The target is a NigD-like C-terminal beta sandwich domain-containing protein from Sunxiuqinia, and the sequence below may be only one domain of it. The binder is an antibody Fv, a VH paired with a VL, numbered here sequentially along each chain.

Target: MNKFSLILLLAFIWACTEKQEVPDLKIKTTGVSDYVDLNFSNADSLMNDPVKINTVKVEGDLLIVNLSYGGGCKVHTIDLARVHPWCGTPPLPPPSFEIRHNANNDFCEAWFTETLQFDISRLRESGESPVTFTFSATGYGDEHFQKELSYEFE

Starting design, VH then VL: VH: QVQLVQSGAEVVKPGASVKVSCKASGYTDDGYYIHWVRQAPGQGLEWIGSIFSLSGKANYAQKFQGRATLTVDTSISTAYMELSRLRSDDTAVYYCTRPGGGDDINMGVWGKGTTVTVSS VL: DIVMTQTPLSLSVTPGQPASISCKSSQSLYAYKGGYLLSWYLQKPGQSPQSLIYKASNRASGVPDRFSGSGSGTDFTLKISRVEAEDVGVYYCGQSLEKPYTFGSGTKVEIK

The predicted pose of the binder on its target:
């Protein structure tokens, strides 16, 4: 026999522990990438090797990032991650994005600069424009890049 | 174009230390490795070490580990190489070198060298 | 450490004639981005070294097209198609794949 009181207790526990879905990554035409969702359960799935942010801006549905890093001997991957709060009550913080760099232990000393494009149109799911969000990256030494940006649509 | 200006010639006694400076002028990227290379009279090139400008982390050839100290002061665009417990076979021209900016040439720009003479 | 072996140690060239310098490394200098981390430098008399070639075959800015680099794996060559008086000096190869960075012993080029 199911008890109503037992169901109510389990509902509160599930609201705090429910994982967010990780959408399929899709490669966009012309080198545009989607962002990856990070939450408590997968927070360590992306490396956080240093990168230098030169510029960041929003143009249309794209977050455009010009960045630099050291290497030249191994494959690097650079992702935009949306970092979700572990659990909280309203009001929730603004959306937070991080650059995640996997240098693959590349100890070579060439210095590269690249412009990357990330589709942030999934932020439209908030329903309201503009969406204010924070962009950050782990820099070299003690440096930490952080900037507040605004995404306008419609 | 980046230009590198090094400190002047030094005459020092055995057992002493020397500190050579290397100041960048002109345009420069913030992130770069500064390399130090020496050349004894009539000899070839010998890499001493490198330092990354943004982290201040240095690497040394084993021969110089414990005697050489590389530092960088980014506020004045200046790198330093200090060599301690000098011996007569440390007599050499000491060069700083780094990328020129916007390219893949890690030793693309060279200072004119600093002559260090170890003489008793 | 990666050992860099240059040959010849000296070269006497009639002006306008070609010159060729060999550099061999004790292991492959291949780096991921499709290149070899092998550079060539010229040290003219009384001067600091200057970069000529990087990534085995790319000329540094301002270097005349009579200079060319080639090679792969462990075997690399610098060619000067027509040696001029200003090309006199000592040529070094150097690798930047693994620390410590190492250089060849040099090739002295003279005009005869």
């Amino acid at each position: 026999m199911n008890k109503f009181s037992l169901i109510l207790l389990l509902a509160f526990i599930w609201a705090c522990t429910e994982k967010q879905e990780v959408p399929d990554l899709k490669i966009k035409t012309t080198g545009v990438s989607d962002y990856v969702d990070l939450n408590f359960s997968n927070a360590d799935s992306l490396m956080n090797d240093p990168v230098k942010i030169n510029t960041v801006k929003v143009e249309g549905d794209l977050l455009i990032v010009n960045l630099s890093y050291g290497g030249g001997c191994k494959v690097h991957t650079i992702d935009l991650a949306r970092v979700h709060p572990w659990c909280g009550t309203p009001p929730l913080p603004p959306p937070s994005f991080e650059i995640r760099h996997n240098a693959n232990n590349d100890f070579c000393e060439a210095w590269f600069t690249e412009t990357l494009q990330f589709d942030i149109s999934r932020l439209r799911e908030s329903g309201e424009s503009p969406v204010t969000f924070t962009f950050s990256a782990t820099g070299y030494g003690d440096e930490h890049f952080q900037k507040e940006l605004s995404y306008e649509f419609e | 174009q980046v230009q590198l200006v090094q400190s002047g010639a030094e005459v020092v006694k055995p057992g002493a230390s020397v500190k050579v400076s290397c100041k960048a002028s002109g345009y420069t990227d913030d992130g770069y490795y500064i390399h130090w290379v020496r050349q004894a009279p009539g000899q070839g090139l010998e890499w001493i070490g490198s330092i990354f400008s943004l982290s201040g982390k240095a690497n040394y050839a084993q021969k110089f580990q414990g005697r050489a100290t590389l530092t960088v002061d980014t506020s004045i665009s200046t790198a330093y190489m200090e060599l301690s417990r000098l011996r007569s076979d440390d007599t050499a021209v000491y060069y700083c070198t780094r990328p020129g900016g916007g390219d893949d040439i890690n030793m693309g720009v060279w200072g004119k060298g600093t002559t260090v003479t170890v003489s008793s | 450490d990666i050992v860099m072996t240059q040959t010849p140690l000296s070269l006497s060239v009639t002006p306008g004639q070609p010159a060729s310098i060999s550099c061999k490394s004790s292991q492959s200098l291949y780096a991921y981005k499709g290149g070899y981390l092998l550079s060539w430098y010229l040290q003219k008399p009384g001067q600091s070294p200057q970069s000529l070639i990087y990534k085995a075959s790319n000329r540094a800015s301002g270097v005349p097209d009579r200079f060319s680099g080639s090679g792969s794996g462990t075997d690399f060559t610098l060619k000067i198609s027509r040696v001029e008086a200003e090309d006199v000096g000592v040529y070094y190869c150097g690798q930047s794949l693994e620390k410590p960075y190492t250089f060849g012993s040099g090739t002295k080029v003279e005009i005869k």

Every structure and outcome described here is a model's prediction, not a laboratory measurement.

In the modelled complex, the starting design sits across exposed strand residues of the target (K52, W111, F112, E114, Y140) and the loops beside them. VH covers the strand side. Its D30 forms a salt bridge with the target's K52, G31 makes a backbone hydrogen bond to W111, and F52 and L54 rest against W111 and Y140. The target's E109, in a loop, is a shared centre: Y33, H35 and S50 of VH meet it, as do K99 and Y101 of VL. The first CDR of VL covers the loop from C73 to V75 through A31 and Y32, while K33 reaches F112 and pairs with E114. This design is the first incumbent. Each candidate below is built from the incumbent of the moment and compared with it.

## Candidate 1: D30Y, G31D, S55R and D104F in VH

It seems that these four swaps, placed together in the incumbent, are strongly unfavorable to predicted binding, so the incumbent stays. D30 holds K52 by charge, G31 bonds to W111 through its backbone, and S55 and D104 lie only at the margins, near Y140 and G141 and near W111 and F112. With the swaps, the model no longer settles on a reliable arrangement, so the new contacts cannot be read. The loss of D30's negative charge opposite K52 may contribute, but the four swaps cannot be separated.

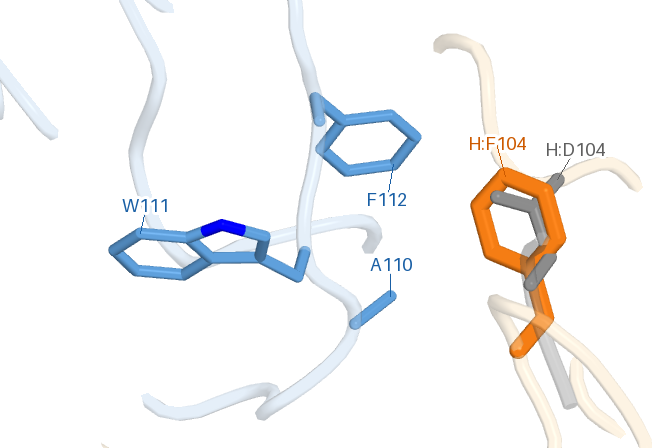
VH D104F beside the target's A110, W111 and F112, with the old side chain in gray, the new one in orange and the target's residues in blue. Dashes in these pictures mark polar contacts in a single prediction; a bond that most other predictions lack is treated as absent in the text.

## Candidate 2: D30Q and S55Y in VH, K99S in VL

Here D30Q, S55Y and K99S are examined together. Predicted binding to the target is greatly diminished by them, and the incumbent is kept. In the incumbent, D30 and K99 each form a salt bridge, the first with the target's K52 and the second with its E109, while S55 only grazes Y140 and G141. The modelled complex again loses a dependable arrangement. Q30 and S99 are both uncharged, so the likely loss of two charge pairs is a plausible reason, though S55Y may matter too.

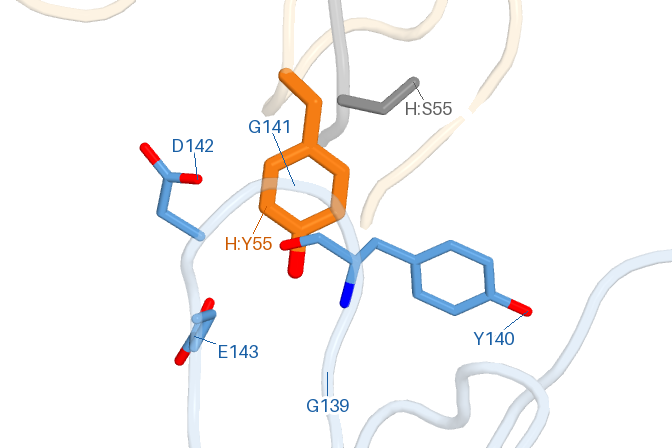
VH S55Y, laid onto the earlier design's pose, near the target's Y140 and G141.

## Candidate 3: G31R in VH

If the binder undergoes G31R, its complex with the target is expected to form far less readily. The incumbent is unchanged. G31 has no side chain, and it meets the target's W111 through a backbone hydrogen bond. With R31 the model finds no trustworthy placement of the binder. This swap stands alone, so the predicted loss belongs to it. The likely reason is that a long, positively charged side chain is poorly accommodated where there was none, with the target's own K52 nearby.

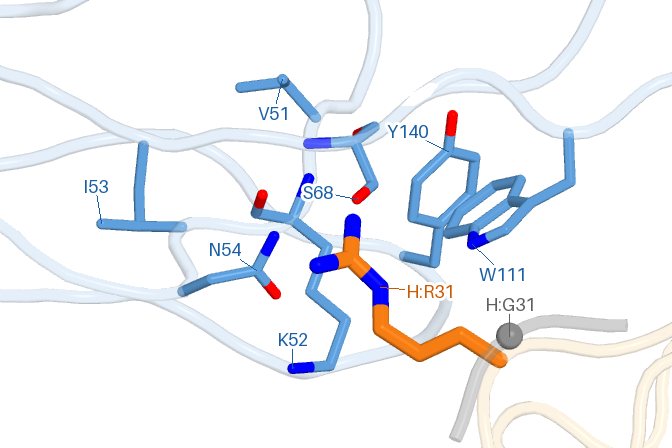
VH G31R, laid onto the earlier design's pose, with the target's K52, W111 and Y140 among the residues drawn.

## Candidate 4: F52T and D104P in VH, K33G and K99G in VL

It seems that F52T, D104P, K33G and K99G, placed together in the incumbent, are strongly unfavorable to predicted binding; none is carried forward. F52 lies against the target's W111 and Y140, K33 contacts F112 and pairs with E114, and K99 pairs with E109. D104 has only slight contact with W111 and F112. No confident complex is modelled afterwards. The set removes an aromatic ring and two positive charges that face acidic residues, which probably weakens the interface, but the share of each swap is unknown.

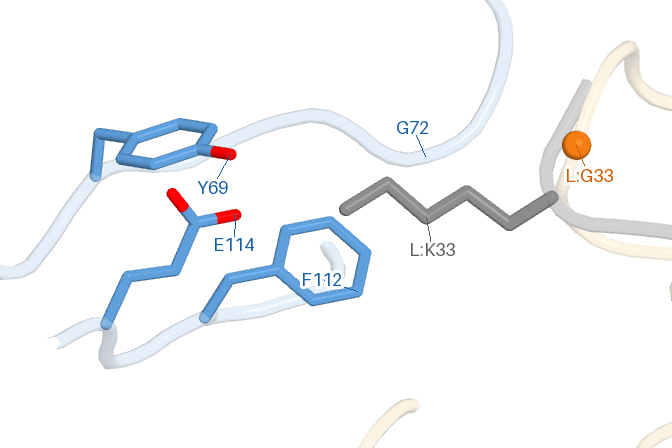
VL K33G, laid onto the earlier design's pose, near the target's Y69, G72, F112 and E114.

## Candidate 5: F52S in VH, Y32F and L97F in VL

Here F52S, Y32F and L97F are examined together. Predicted binding is greatly diminished by them, and the incumbent remains. F52 covers the target's W111 and Y140, Y32 lies along K74 and V75, and L97 makes marginal contact with C73 and C108. The model cannot place the new complex with confidence. Serine is small and polar, so it probably covers two aromatic residues poorly, yet the two VL swaps cannot be cleared of blame.

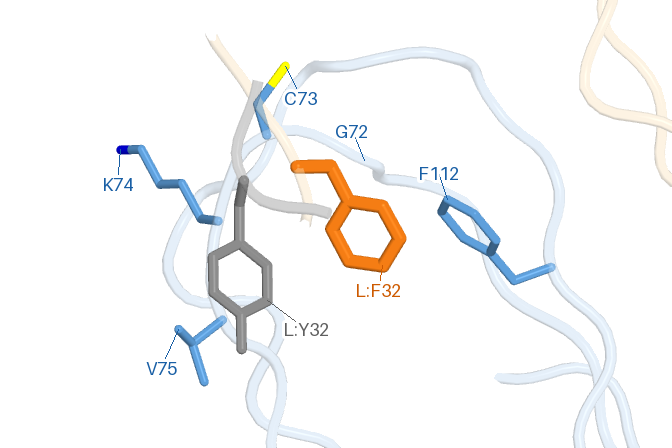
VL Y32F, laid onto the earlier design's pose, near the target's C73, K74 and V75.

## Candidate 6: S50Y and D103E in VH, Y101H in VL

If the binder undergoes S50Y, D103E and Y101H, its complex with the target is predicted to form less readily, and the incumbent holds. This time the arrangement can be read. S50 exchanges its hydrogen bond to the target's E109 for simple contact as Y50. H101 keeps only a faint touch on E109, where Y101 had both a hydrogen bond and close contact, and the neighbouring K99 loses its contact with E109's side. E103 gains F112, and I105 of VH gains A110. The likeliest reading is that these gains do not repay the weaker polar hold on E109.

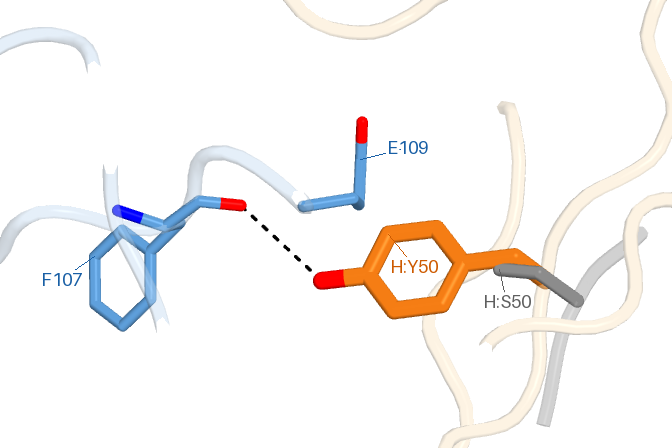
VH S50Y beside the target's F107 and E109.

## Candidate 7: G31S, Y33Q and D104N in VH, Y32K in VL

It seems that G31S, Y33Q, D104N and Y32K, placed together in the incumbent, are strongly unfavorable to predicted binding, and all four are dropped. G31 bonds to the target's W111 through its backbone, Y33 lies against E109, D104 skims W111 and F112, and Y32 covers K74 and V75. The model offers no reliable arrangement for the new complex. Y32K sets a positive charge near the target's K74, which may repel it, but the group as a whole carries the result.

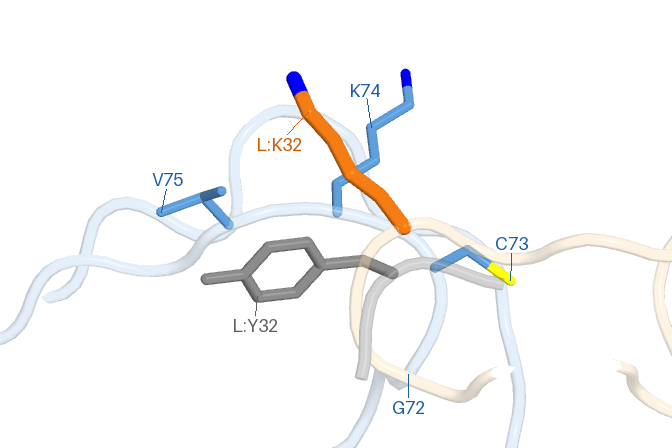
VL Y32K, laid onto the earlier design's pose, near the target's G72, C73, K74 and V75.

## Candidate 8: S55D, A58P and P99R in VH

Here S55D, A58P and P99R are examined together. Predicted binding to the target is enhanced by them, and the design carrying all three becomes the incumbent. S55 had only grazed the target's Y140 and G141, whereas D55 lies firmly against Y140. Position 58 has no steady contact before or after. P99 had none either, but R99 now comes lightly near E109, A110 and W111. A positive side chain close to the acidic E109 is a plausible help, although the gain cannot be assigned to any one swap.

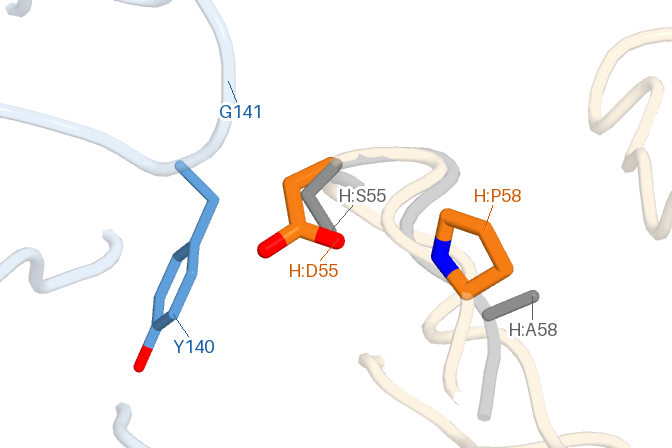
VH S55D and A58P near the target's Y140 and G141.

## Candidate 9: L54Y and N106Q in VH, Y101S in VL

If the binder undergoes L54Y, N106Q and Y101S, its complex with the target is predicted to form less readily, so the incumbent is retained. Y54 keeps L54's contacts with the target's W111 and Y140 and adds K52. Q106 loses a slight contact with E109, and S101 loses both the hydrogen bond and the close contact that Y101 makes there. Elsewhere in VH, R99 gains a salt bridge with E109, G102 a backbone bond with W111, and D103 contact with F112. The loss of Y101's hold on E109 may outweigh these gains, but the swaps are not separated.

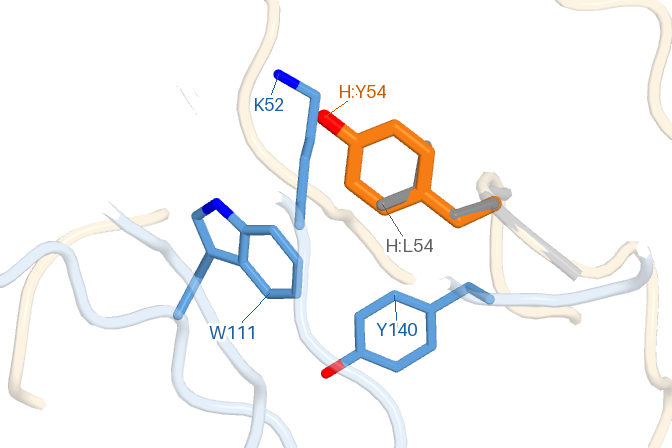
VH L54Y beside the target's K52, W111 and Y140.

## Candidate 10: D29S in VH, A31G, K33R and G34L in VL

It seems that D29S, A31G, K33R and G34L, placed together in the incumbent, are favorable to predicted binding, and all four are carried forward. K33 has no steady contact in this incumbent, whereas R33 rests on the target's G72. G34 only brushed G72, while L34 reaches G72, A110 and F112. I105 of VH also gains A110. On the other side, G31 has lighter contact with C73 than A31 had, S29 comes only slightly near K52, and D30 loses its salt bridge with K52. The added greasy surface of L34 against A110 and F112 is a likely contributor, not a proven one.

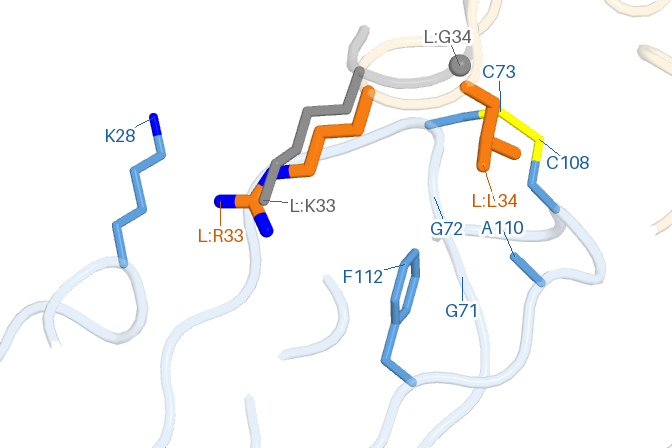
VL K33R and G34L near the target's G72, A110 and F112.

## Candidate 11: L34A in VL

Here L34A is examined. Predicted binding to the target is diminished by it, and L34 stays in the incumbent. A34 still contacts the target's G72 and gains a backbone hydrogen bond with it, but L34's contacts with A110 and F112 disappear, as does the contact between I105 of VH and A110. Because the swap stands alone, the loss is its own. Alanine is probably too small to fill the hydrophobic space that leucine covers.

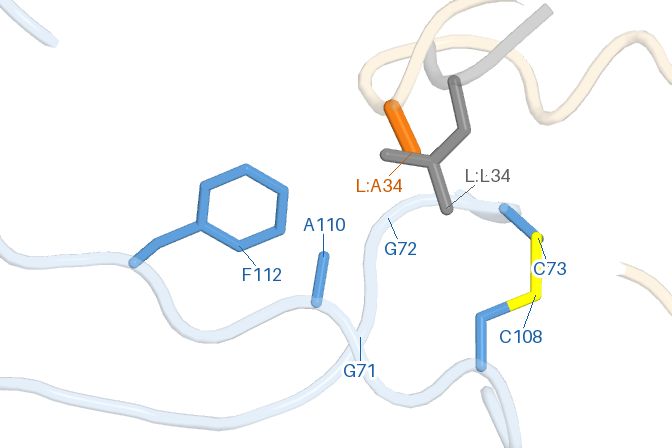
VL L34A near the target's G72, A110 and F112.

## Candidate 12: Y33L in VH, Y32D, R33Y and L34F in VL

If the binder undergoes Y33L, Y32D, R33Y and L34F, its complex with the target is expected to form far less readily, and the incumbent stands. Y33 of VH lies against the target's E109. In VL, Y32 covers C73, K74 and V75, R33 rests on G72, and L34 covers G72, A110 and F112. No dependable arrangement survives in the model. Changing three adjacent VL contact residues at once probably disturbs that loop's fit, but no single swap can be blamed.

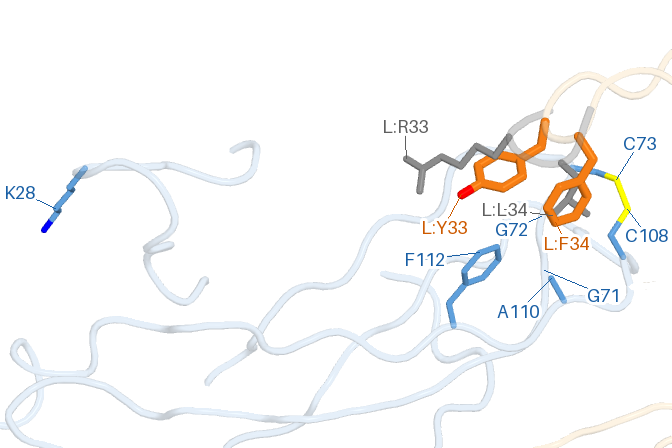
VL R33Y and L34F near the target's G72, A110 and F112.

## Candidate 13: G31Y, Y32N and L97S in VL

It seems that G31Y, Y32N and L97S, placed together in the incumbent, are strongly unfavorable to predicted binding, and none is kept. Y31 gains firm contact with the target's C73 and C108, and R99 of VH gains W111. Against this, N32 loses all of Y32's steady contact with C73, K74 and V75, S97 loses its light touch on C73 and C108, and I105 of VH leaves A110. The smaller N32 probably cannot cover the loop as tyrosine does, though the contacts alone hardly explain so large a drop.

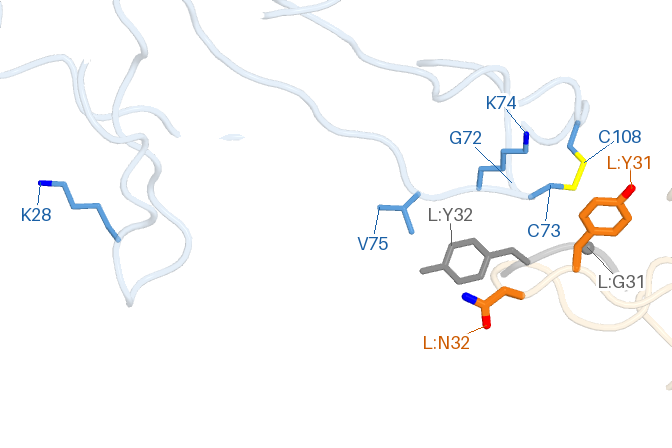
VL G31Y and Y32N near the target's C73, K74, V75 and C108.

## Candidate 14: Y32Q in VL

Here Y32Q is examined. Predicted binding to the target is essentially unaffected by it, so the incumbent keeps Y32. Q32 gives up the target's V75 but still contacts C73 and K74, and it gains a backbone hydrogen bond with C73. The neighbouring L34 also gains a backbone bond with G72. These gains probably offset the smaller covered surface.

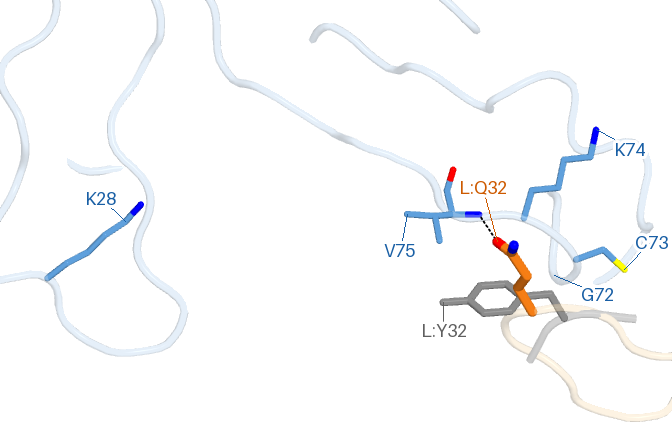
VL Y32Q near the target's C73, K74 and V75.

## Candidate 15: Y33N in VH

If the binder undergoes Y33N, its complex with the target is predicted to form more readily, and N33 enters the incumbent. The listed contact is the same before and after: both side chains lie against the target's E109. The contacts therefore do not explain the gain. A smaller, polar side chain may simply suit the space beside this charged residue better.

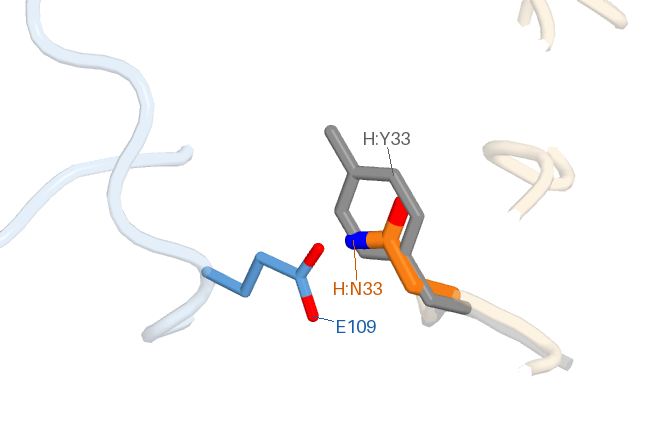
VH Y33N beside the target's E109.

## The final design

The last incumbent is the best design overall, predicted to bind far better than the starting one, and its modelled interface is confident. It carries D29S, Y33N, S55D, A58P and P99R in VH, and A31G, K33R and G34L in VL.

Final design, VH then VL: VH: QVQLVQSGAEVVKPGASVKVSCKASGYTSDGYNIHWVRQAPGQGLEWIGSIFSLDGKPNYAQKFQGRATLTVDTSISTAYMELSRLRSDDTAVYYCTRRGGGDDINMGVWGKGTTVTVSS VL: DIVMTQTPLSLSVTPGQPASISCKSSQSLYGYRLGYLLSWYLQKPGQSPQSLIYKASNRASGVPDRFSGSGSGTDFTLKISRVEAEDVGVYYCGQSLEKPYTFGSGTKVEIK

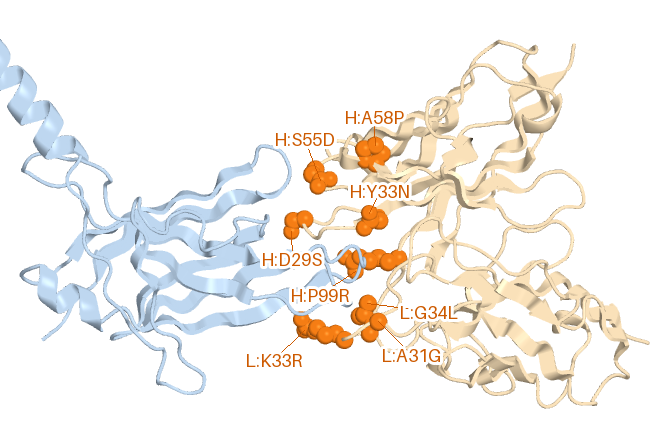
The whole final complex, with the target in pale blue, the binder in pale orange and the side chains that differ from the start as orange spheres.

## What this target wants from a binder

The predictions favor a binder that surrounds the target's E109 with polar and positively charged groups. In the final model, H35, N33 and N106 of VH and K99 and Y101 of VL all meet it. At position 33, asparagine is favored over tyrosine by a direct comparison. Replacing K99 or Y101 accompanies a loss every time, though always alongside other swaps.

They also favor hydrophobic cover over W111 and Y140, supplied by F52 and L54 of VH. Small polar replacements at position 52 appear only in failing groups. D55 adds contact with Y140 and arrives with a gain, while arginine and tyrosine there appear only in failing groups.

In the first CDR of VL, L34 is the clearest lesson: trimmed to alanine, it costs predicted binding. R33 reaches G72 and F112 and pairs with E114 in the final model, but its own share of the gain is untested. Position 32 seems to need a side chain that keeps hold of C73 and K74. Tyrosine and glutamine serve about equally, while asparagine loses the contact within a failing group.

The firmest warning concerns G31 of VH, where arginine alone is predicted to be very damaging. Aspartate and serine there also accompany large losses, so leaving the glycine alone is the safer choice.